The target is an HPt domain-containing protein from Pseudomonadota.

Target sequence: MQEIFLEIAETIEQLCELTKRWTAHEDIPKSQQHECRTLGRELHKIGGESLMREAFYVARGRNPAASVIQCYWDNIGDWRW

Starting nanobody, numbered sequentially along the chain: EVQLVESGGGLVQPGGSLRLSCAASGGTLSSSLTGWFRQAPGKEREFVAAIISRSGFTAYADSVKGRFTISADNSKNTAYLQMNSLKPEDTAVYYCAKRDFGGSEDWGQGTLVTVSS

In silico complex, binder last:
Amino acid sequence: MQEIFLEIAETIEQLCELTKRWTAHEDIPKSQQHECRTLGRELHKIGGESLMREAFYVARGRNPAASVIQCYWDNIGDWRW
Amino acid sequence: EVQLVESGGGLVQPGGSLRLSCAASGGTLSSSLTGWFRQAPGKEREFVAAIISRSGFTAYADSVKGRFTISADNSKNTAYLQMNSLKPEDTAVYYCAKRDFGGSEDWGQGTLVTVSS
């Protein structure tokens, strides 16, 4: 019910929080890579590739370094096209 | 300050159709999660449909799938709920809600839909 509305918003917020301090010049810790991939799978389960793409755009819009999400979401559906 | 104003509610016979509108001001709908909820007398508010118009994402409650369609017109900053094949159990006050990611949650005042013979 209202749960899915909140689940979508909270999962995207978690992705943004995870990636907000990422930088273009540092490797991402493996624990954060794993968390990123977990969030990608959750987004795919909730709303497929369309929701994954929206979450990616929100995170990248807040921090351009979040573009590396693409590397961690490989083989989770066909999210990018 | 974001304001949401619903319209389009009314009385309709079973099997009929209505289109609800949710006009936003003070913020844009295109980059947020926008949804429709409803509350029948004596029941808790329940989710009906959601959209993120930038990505084309939509979601629906099982009870309305195939009958209701959510859409948005970004040039008018307005979301719509097209309701077809209406049933008496669809009778409720329908609310529009907007949630920014990491931001505020805003609600409209509601519009009454009555489905009755």

All structures and binding changes here are computed for each variant, and none is measured.

What does F57→S in the nanobody's CDR2 do?

Prediction: The modelled interaction gets weaker. F57 rests against target I8, G47 and L51, a largely nonpolar patch that serine is probably too small to cover in this arrangement. The variant cannot be placed reliably, and the start remains the running best.

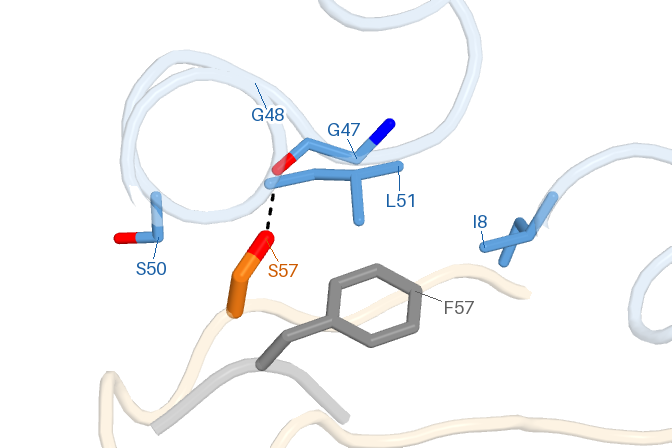
F57→S near target I8, G47, S50 and L51, with the old side chain gray, the new one orange and target residues blue. These views use one predicted model apiece and draw its polar contacts as dashes; only those that persist from model to model count as bonds in the text.

How do S55→N in CDR2 and F101→L in CDR3 fare together?

Prediction: The pair is computed to be unfavorable. S55 has a backbone hydrogen bond with target S50 and touches target E54. F101 lies against target A9, I12 and V58, with a backbone hydrogen bond to R62. The new pose is uncertain, and neither edit can be blamed alone.

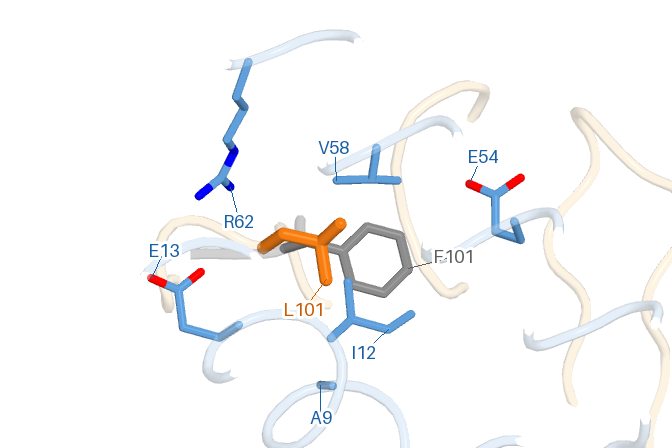
F101→L beside target A9, I12, V58 and R62.

What follows from I52→N in CDR2?

Prediction: Predicted affinity decreases. I52 leans on target E54. Asparagine could in principle hydrogen bond to glutamate, but no dependable pose emerges, suggesting that nonpolar bulk serves better here.

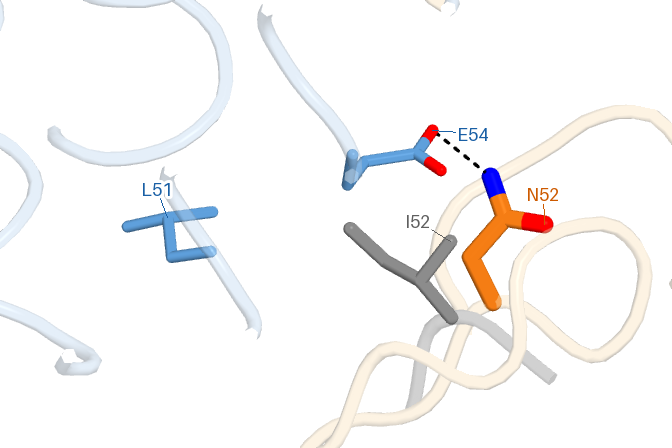
I52→N with target L51 and E54.

What if CDR3 takes both R99→Y and E105→I?

Prediction: The modelled interaction gets stronger. Y99 keeps the arginine's contacts with target F5 and A9, trading its salt bridge to E13 for a hydrogen bond. I105 settles against target F5, which the glutamate only grazed. Nanobody R54 also reaches target Y57, while nanobody F47 leaves target F5. More hydrophobic surroundings for F5 may explain the gain, though the edits share the credit. Both enter the running best.

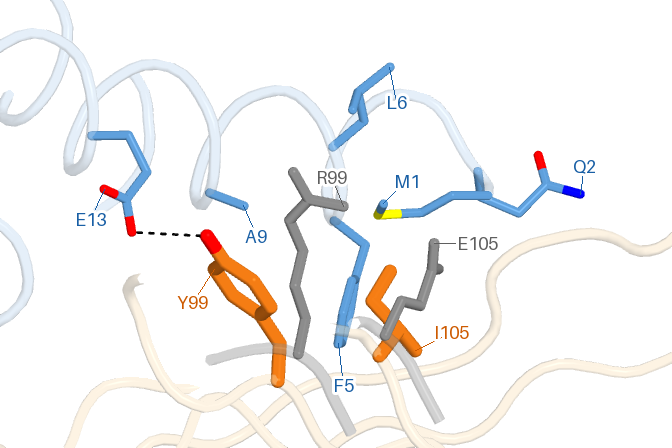
R99→Y and E105→I near target F5, L6, A9 and E13.

How does L33→I in CDR1 turn out?

Prediction: It is predicted to impair binding. L33 sits against target F5 and I8. Isoleucine is the same size but branches closer to the backbone, which may spoil the fit, and the variant's placement is unclear.

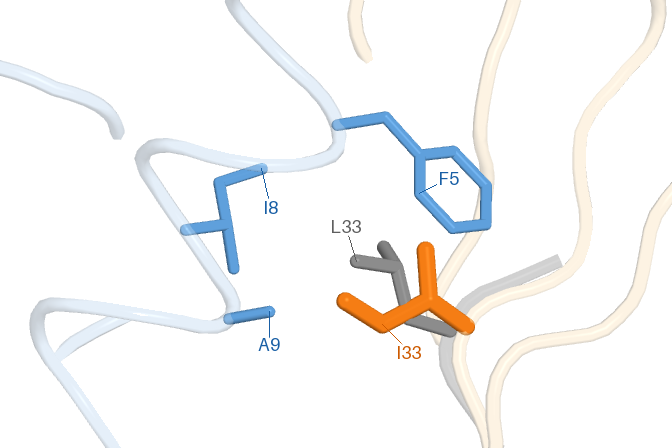
L33→I next to target F5, I8 and A9.

What is the effect of A50→S in CDR2?

Prediction: Predicted affinity decreases sharply. Nanobody A50 only brushes target F5, and the serine variant has no trustworthy pose. A hydroxyl may be costly to bury beside the ring, but so light a contact does not explain the size of the loss.

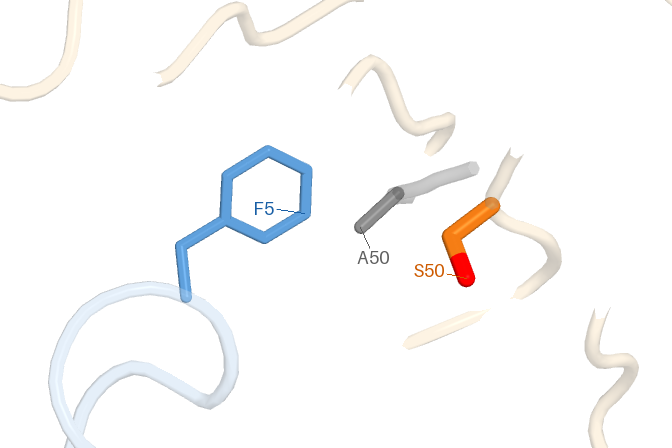
A50→S and target F5.

Back in CDR1, what comes of L33→F?

Prediction: The modelled interaction weakens. Phenylalanine is hydrophobic like leucine, but its rigid ring may not fit the space beside target F5 and I8. Its position remains unresolved.

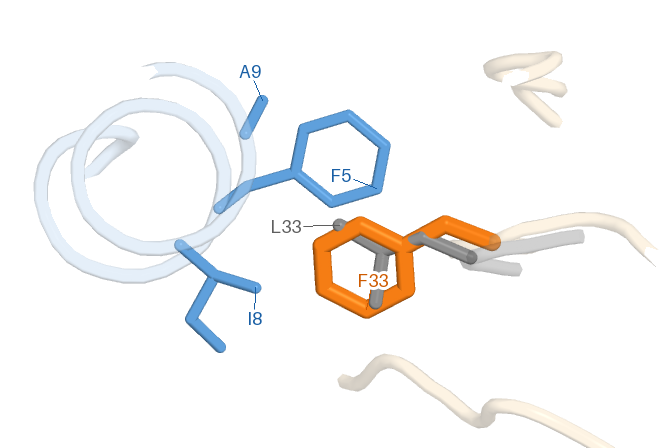
L33→F beside target F5, I8 and A9.

What about G35→N, also in CDR1?

Prediction: This edit is computed to be strongly unfavorable. G35 lies at the fringe of target F5, and with asparagine the complex is poorly defined. Having no side chain, glycine may leave room for the target's ring or for the nanobody's own packing.

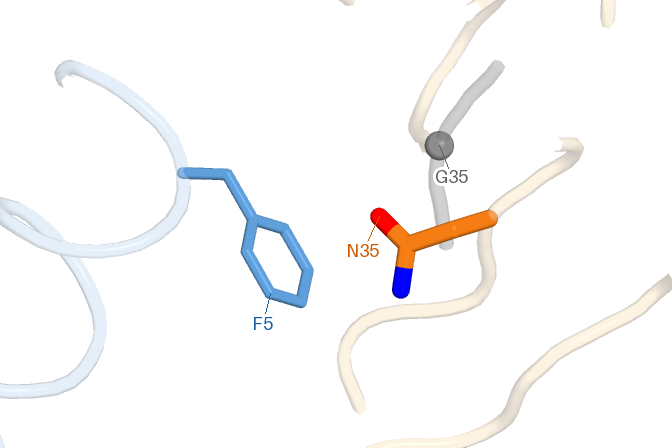
G35→N with target F5.

Where does L33→Y lead?

Prediction: Predicted affinity decreases, and no reliable pose is found. Isoleucine, phenylalanine and tyrosine all fall short of leucine, so its particular shape seems to matter against target F5 and I8.

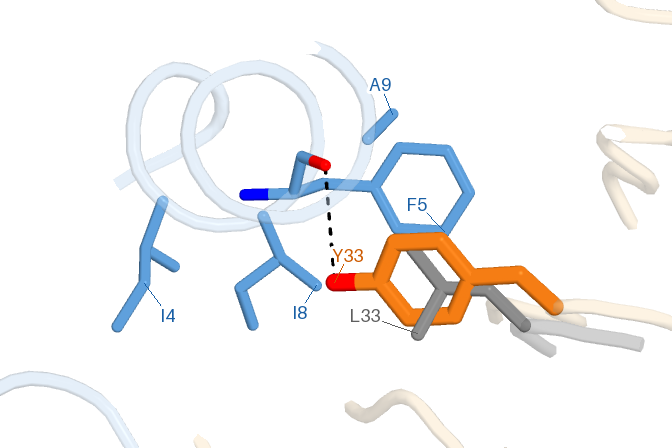
L33→Y near target I4, F5, I8 and A9.

What does A97→R do at the base of CDR3?

Prediction: Predicted affinity is essentially unchanged. Arginine makes fuller contact with target F5 than alanine does. Nanobody F37 gains contact with target E3 and nanobody Y99 with target E13, while nanobody R54 loses target Y57. These changes may cancel out, and the running best keeps A97.

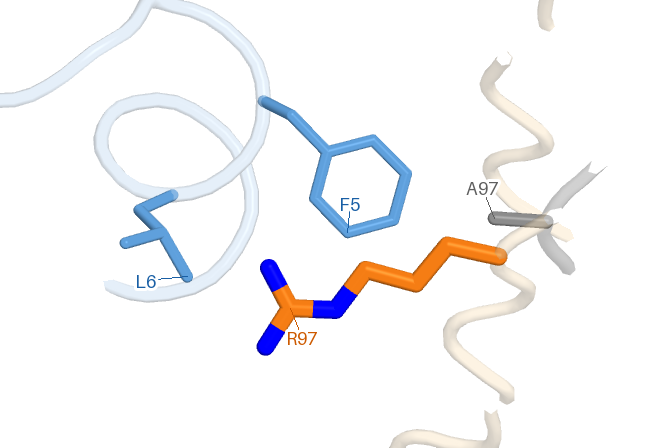
A97→R beside target F5 and L6.

How does the design respond to S55→T in CDR2?

Prediction: The edit is predicted to improve binding. In the running best, S55 just contacts target E54. T55 hydrogen bonds to the backbone of target S50 and nestles against target S50, R53, E54 and Y57, while nanobody F57 also meets that serine. Threonine keeps a hydroxyl and adds a methyl group, plausibly fitting this helix more closely. It is carried forward.

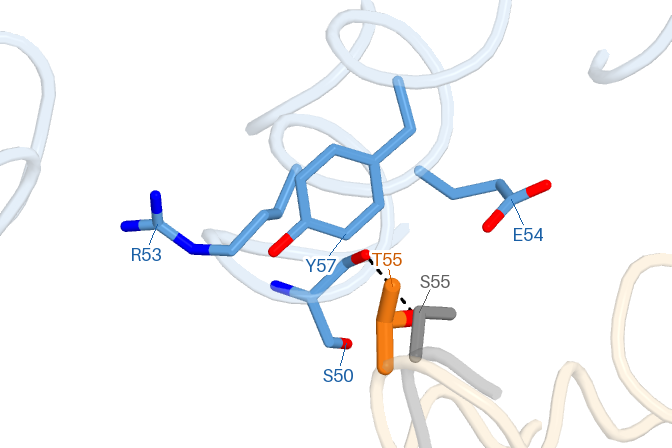
S55→T among target S50, R53, E54 and Y57.

What happens with Y99→F in CDR3?

Prediction: The modelled interaction gets weaker. Either ring contacts target F5 and A9, but nanobody I105 now loses target F5. The missing hydroxyl may help position the loop. A lost bond to target E13 is not an evident cause, since Y99 no longer makes it in the running best.

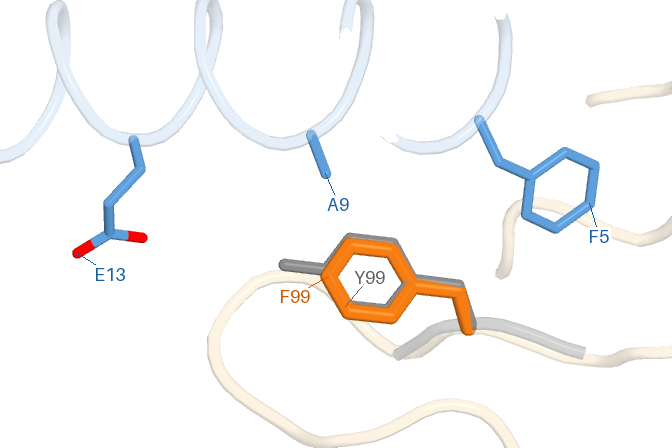
Y99→F with target F5, A9 and E13.

What does F57→S do in the current running best?

Prediction: Predicted affinity increases greatly. F57 covers target I8, G47, S50 and L51, whereas serine only skims G47 and S50, and the nanobody shifts. Its F37 gains target I4, its R45 forms a salt bridge with target E3, and its I52 reaches target S50. Meanwhile its L33 leaves target I8, and T55 gives up target R53 and the bond to the S50 backbone.

The same edit is unfavorable in the starting design, so removing the ring seems to permit a better arrangement only with some or all of the intervening edits present. This design becomes the running best.

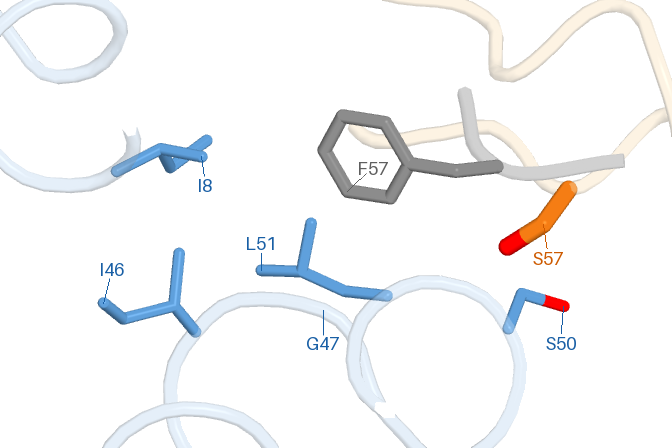
F57→S near target I8, I46, G47, S50 and L51.

How does I105→A in CDR3 fare?

Prediction: The modelled interaction gets much weaker. In the shifted pose, I105 presses against target F5 and L6. Alanine is probably too short to cover them, and the variant has no clear placement.

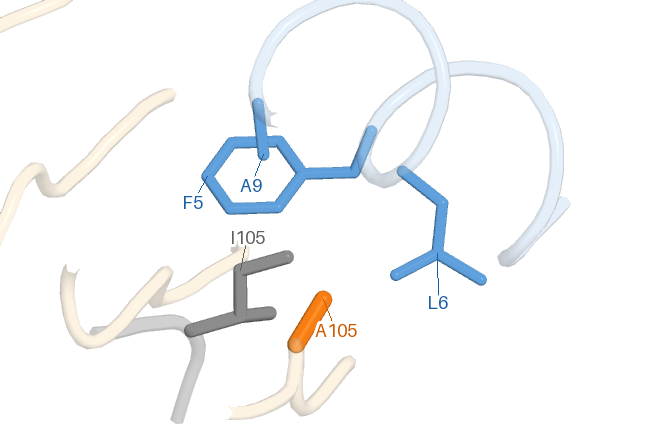
I105→A next to target F5, L6 and A9.

What results from F101→I in CDR3?

Prediction: It is predicted to impair binding severely. F101 now lies across target L51 and E54. Isoleucine is nonpolar too, but yields no settled pose, hinting that the broad, flat ring matters.

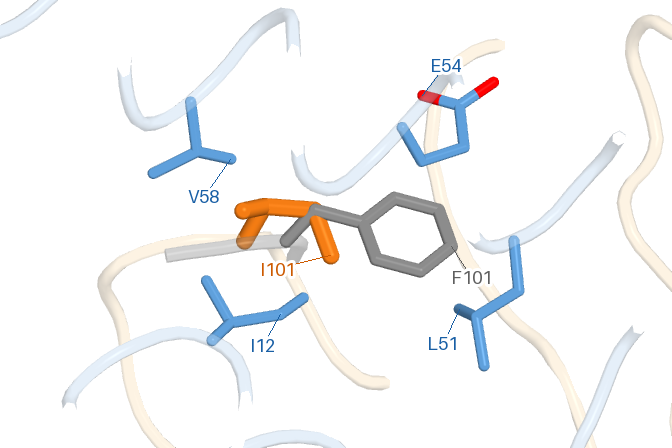
F101→I, laid onto the earlier design's pose, with target I12, L51, E54 and V58.

And what of I105→Y?

Prediction: Predicted affinity decreases steeply, and the pose is uncertain. Tyrosine may crowd target F5 and L6. Together with the alanine result, this points to a site suited to a medium-sized aliphatic side chain.

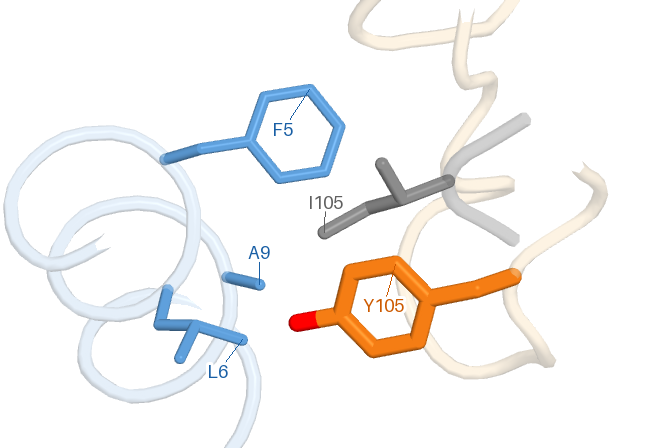
I105→Y beside target F5, L6 and A9.

What do I52→P in CDR2 and Y99→L in CDR3 do together?

Prediction: The combination is computed to be highly unfavorable. I52 contacts target S50, L51 and E54, while Y99 spans target F5, I8, A9 and I12. Proline could distort CDR2 and leucine could leave part of the helix uncovered, but without a dependable pose or separate edits the cause stays open.

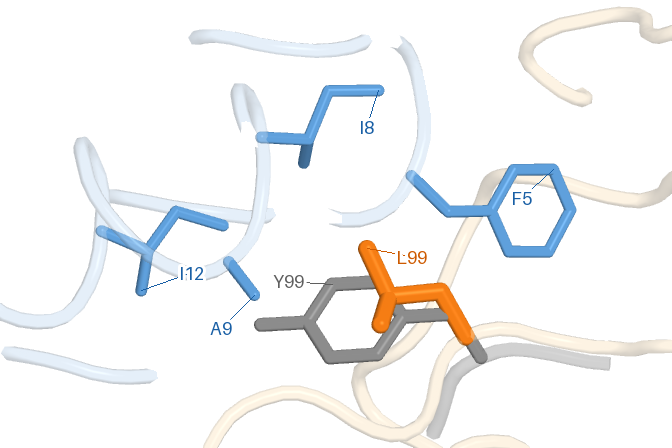
Y99→L with target F5, I8, A9 and I12.

What is the outcome of F101→K?

Prediction: The modelled interaction becomes far weaker. Lysine might be expected to pair with target E54, yet the variant cannot be placed with any certainty. Like isoleucine, it lacks the ring that covers target L51 and E54.

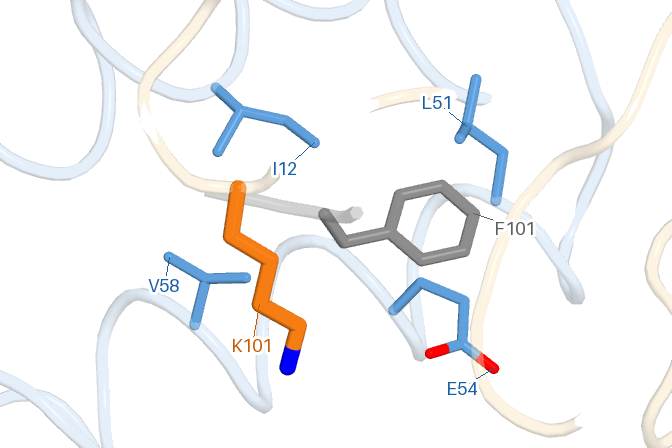
F101→K, laid onto the earlier design's pose, near target I12, L51, E54 and V58.

The best design overall carries S55→T, F57→S, R99→Y and E105→I. Its interface is modelled with confidence, and its predicted affinity is far higher than that of the start.

Final sequence: EVQLVESGGGLVQPGGSLRLSCAASGGTLSSSLTGWFRQAPGKEREFVAAIISRTGSTAYADSVKGRFTISADNSKNTAYLQMNSLKPEDTAVYYCAKYDFGGSIDWGQGTLVTVSS

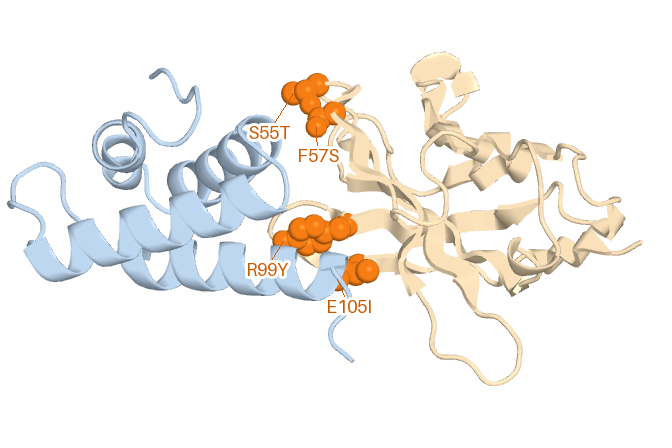
The whole final complex, with the target pale blue, the nanobody pale orange and side chains that differ from the start as orange spheres.

The predictions favor a close-fitting, largely hydrophobic surround for target F5, supplied by nanobody L33, F37, A50, A97, Y99 and I105. They prefer leucine at 33, tyrosine at 99 and isoleucine at 105, with glycine at 35 and alanine at 50 left in place. Along the target helix bearing S50, L51 and E54, they favor isoleucine at nanobody position 52, threonine at 55 and an aromatic ring at 101. Serine at nanobody position 57 is favored only in the already edited design.

Polar contacts complete the modelled interface: salt bridges from nanobody R45 to target E3 and from nanobody R54 to target E54, and a backbone hydrogen bond from nanobody G102 to target R62, though no edit tests these positions. The predictions disfavor polar replacements at nanobody positions 35, 50 and 52, rings at 33, loss of the ring at 101, and much smaller or bulkier side chains at 105.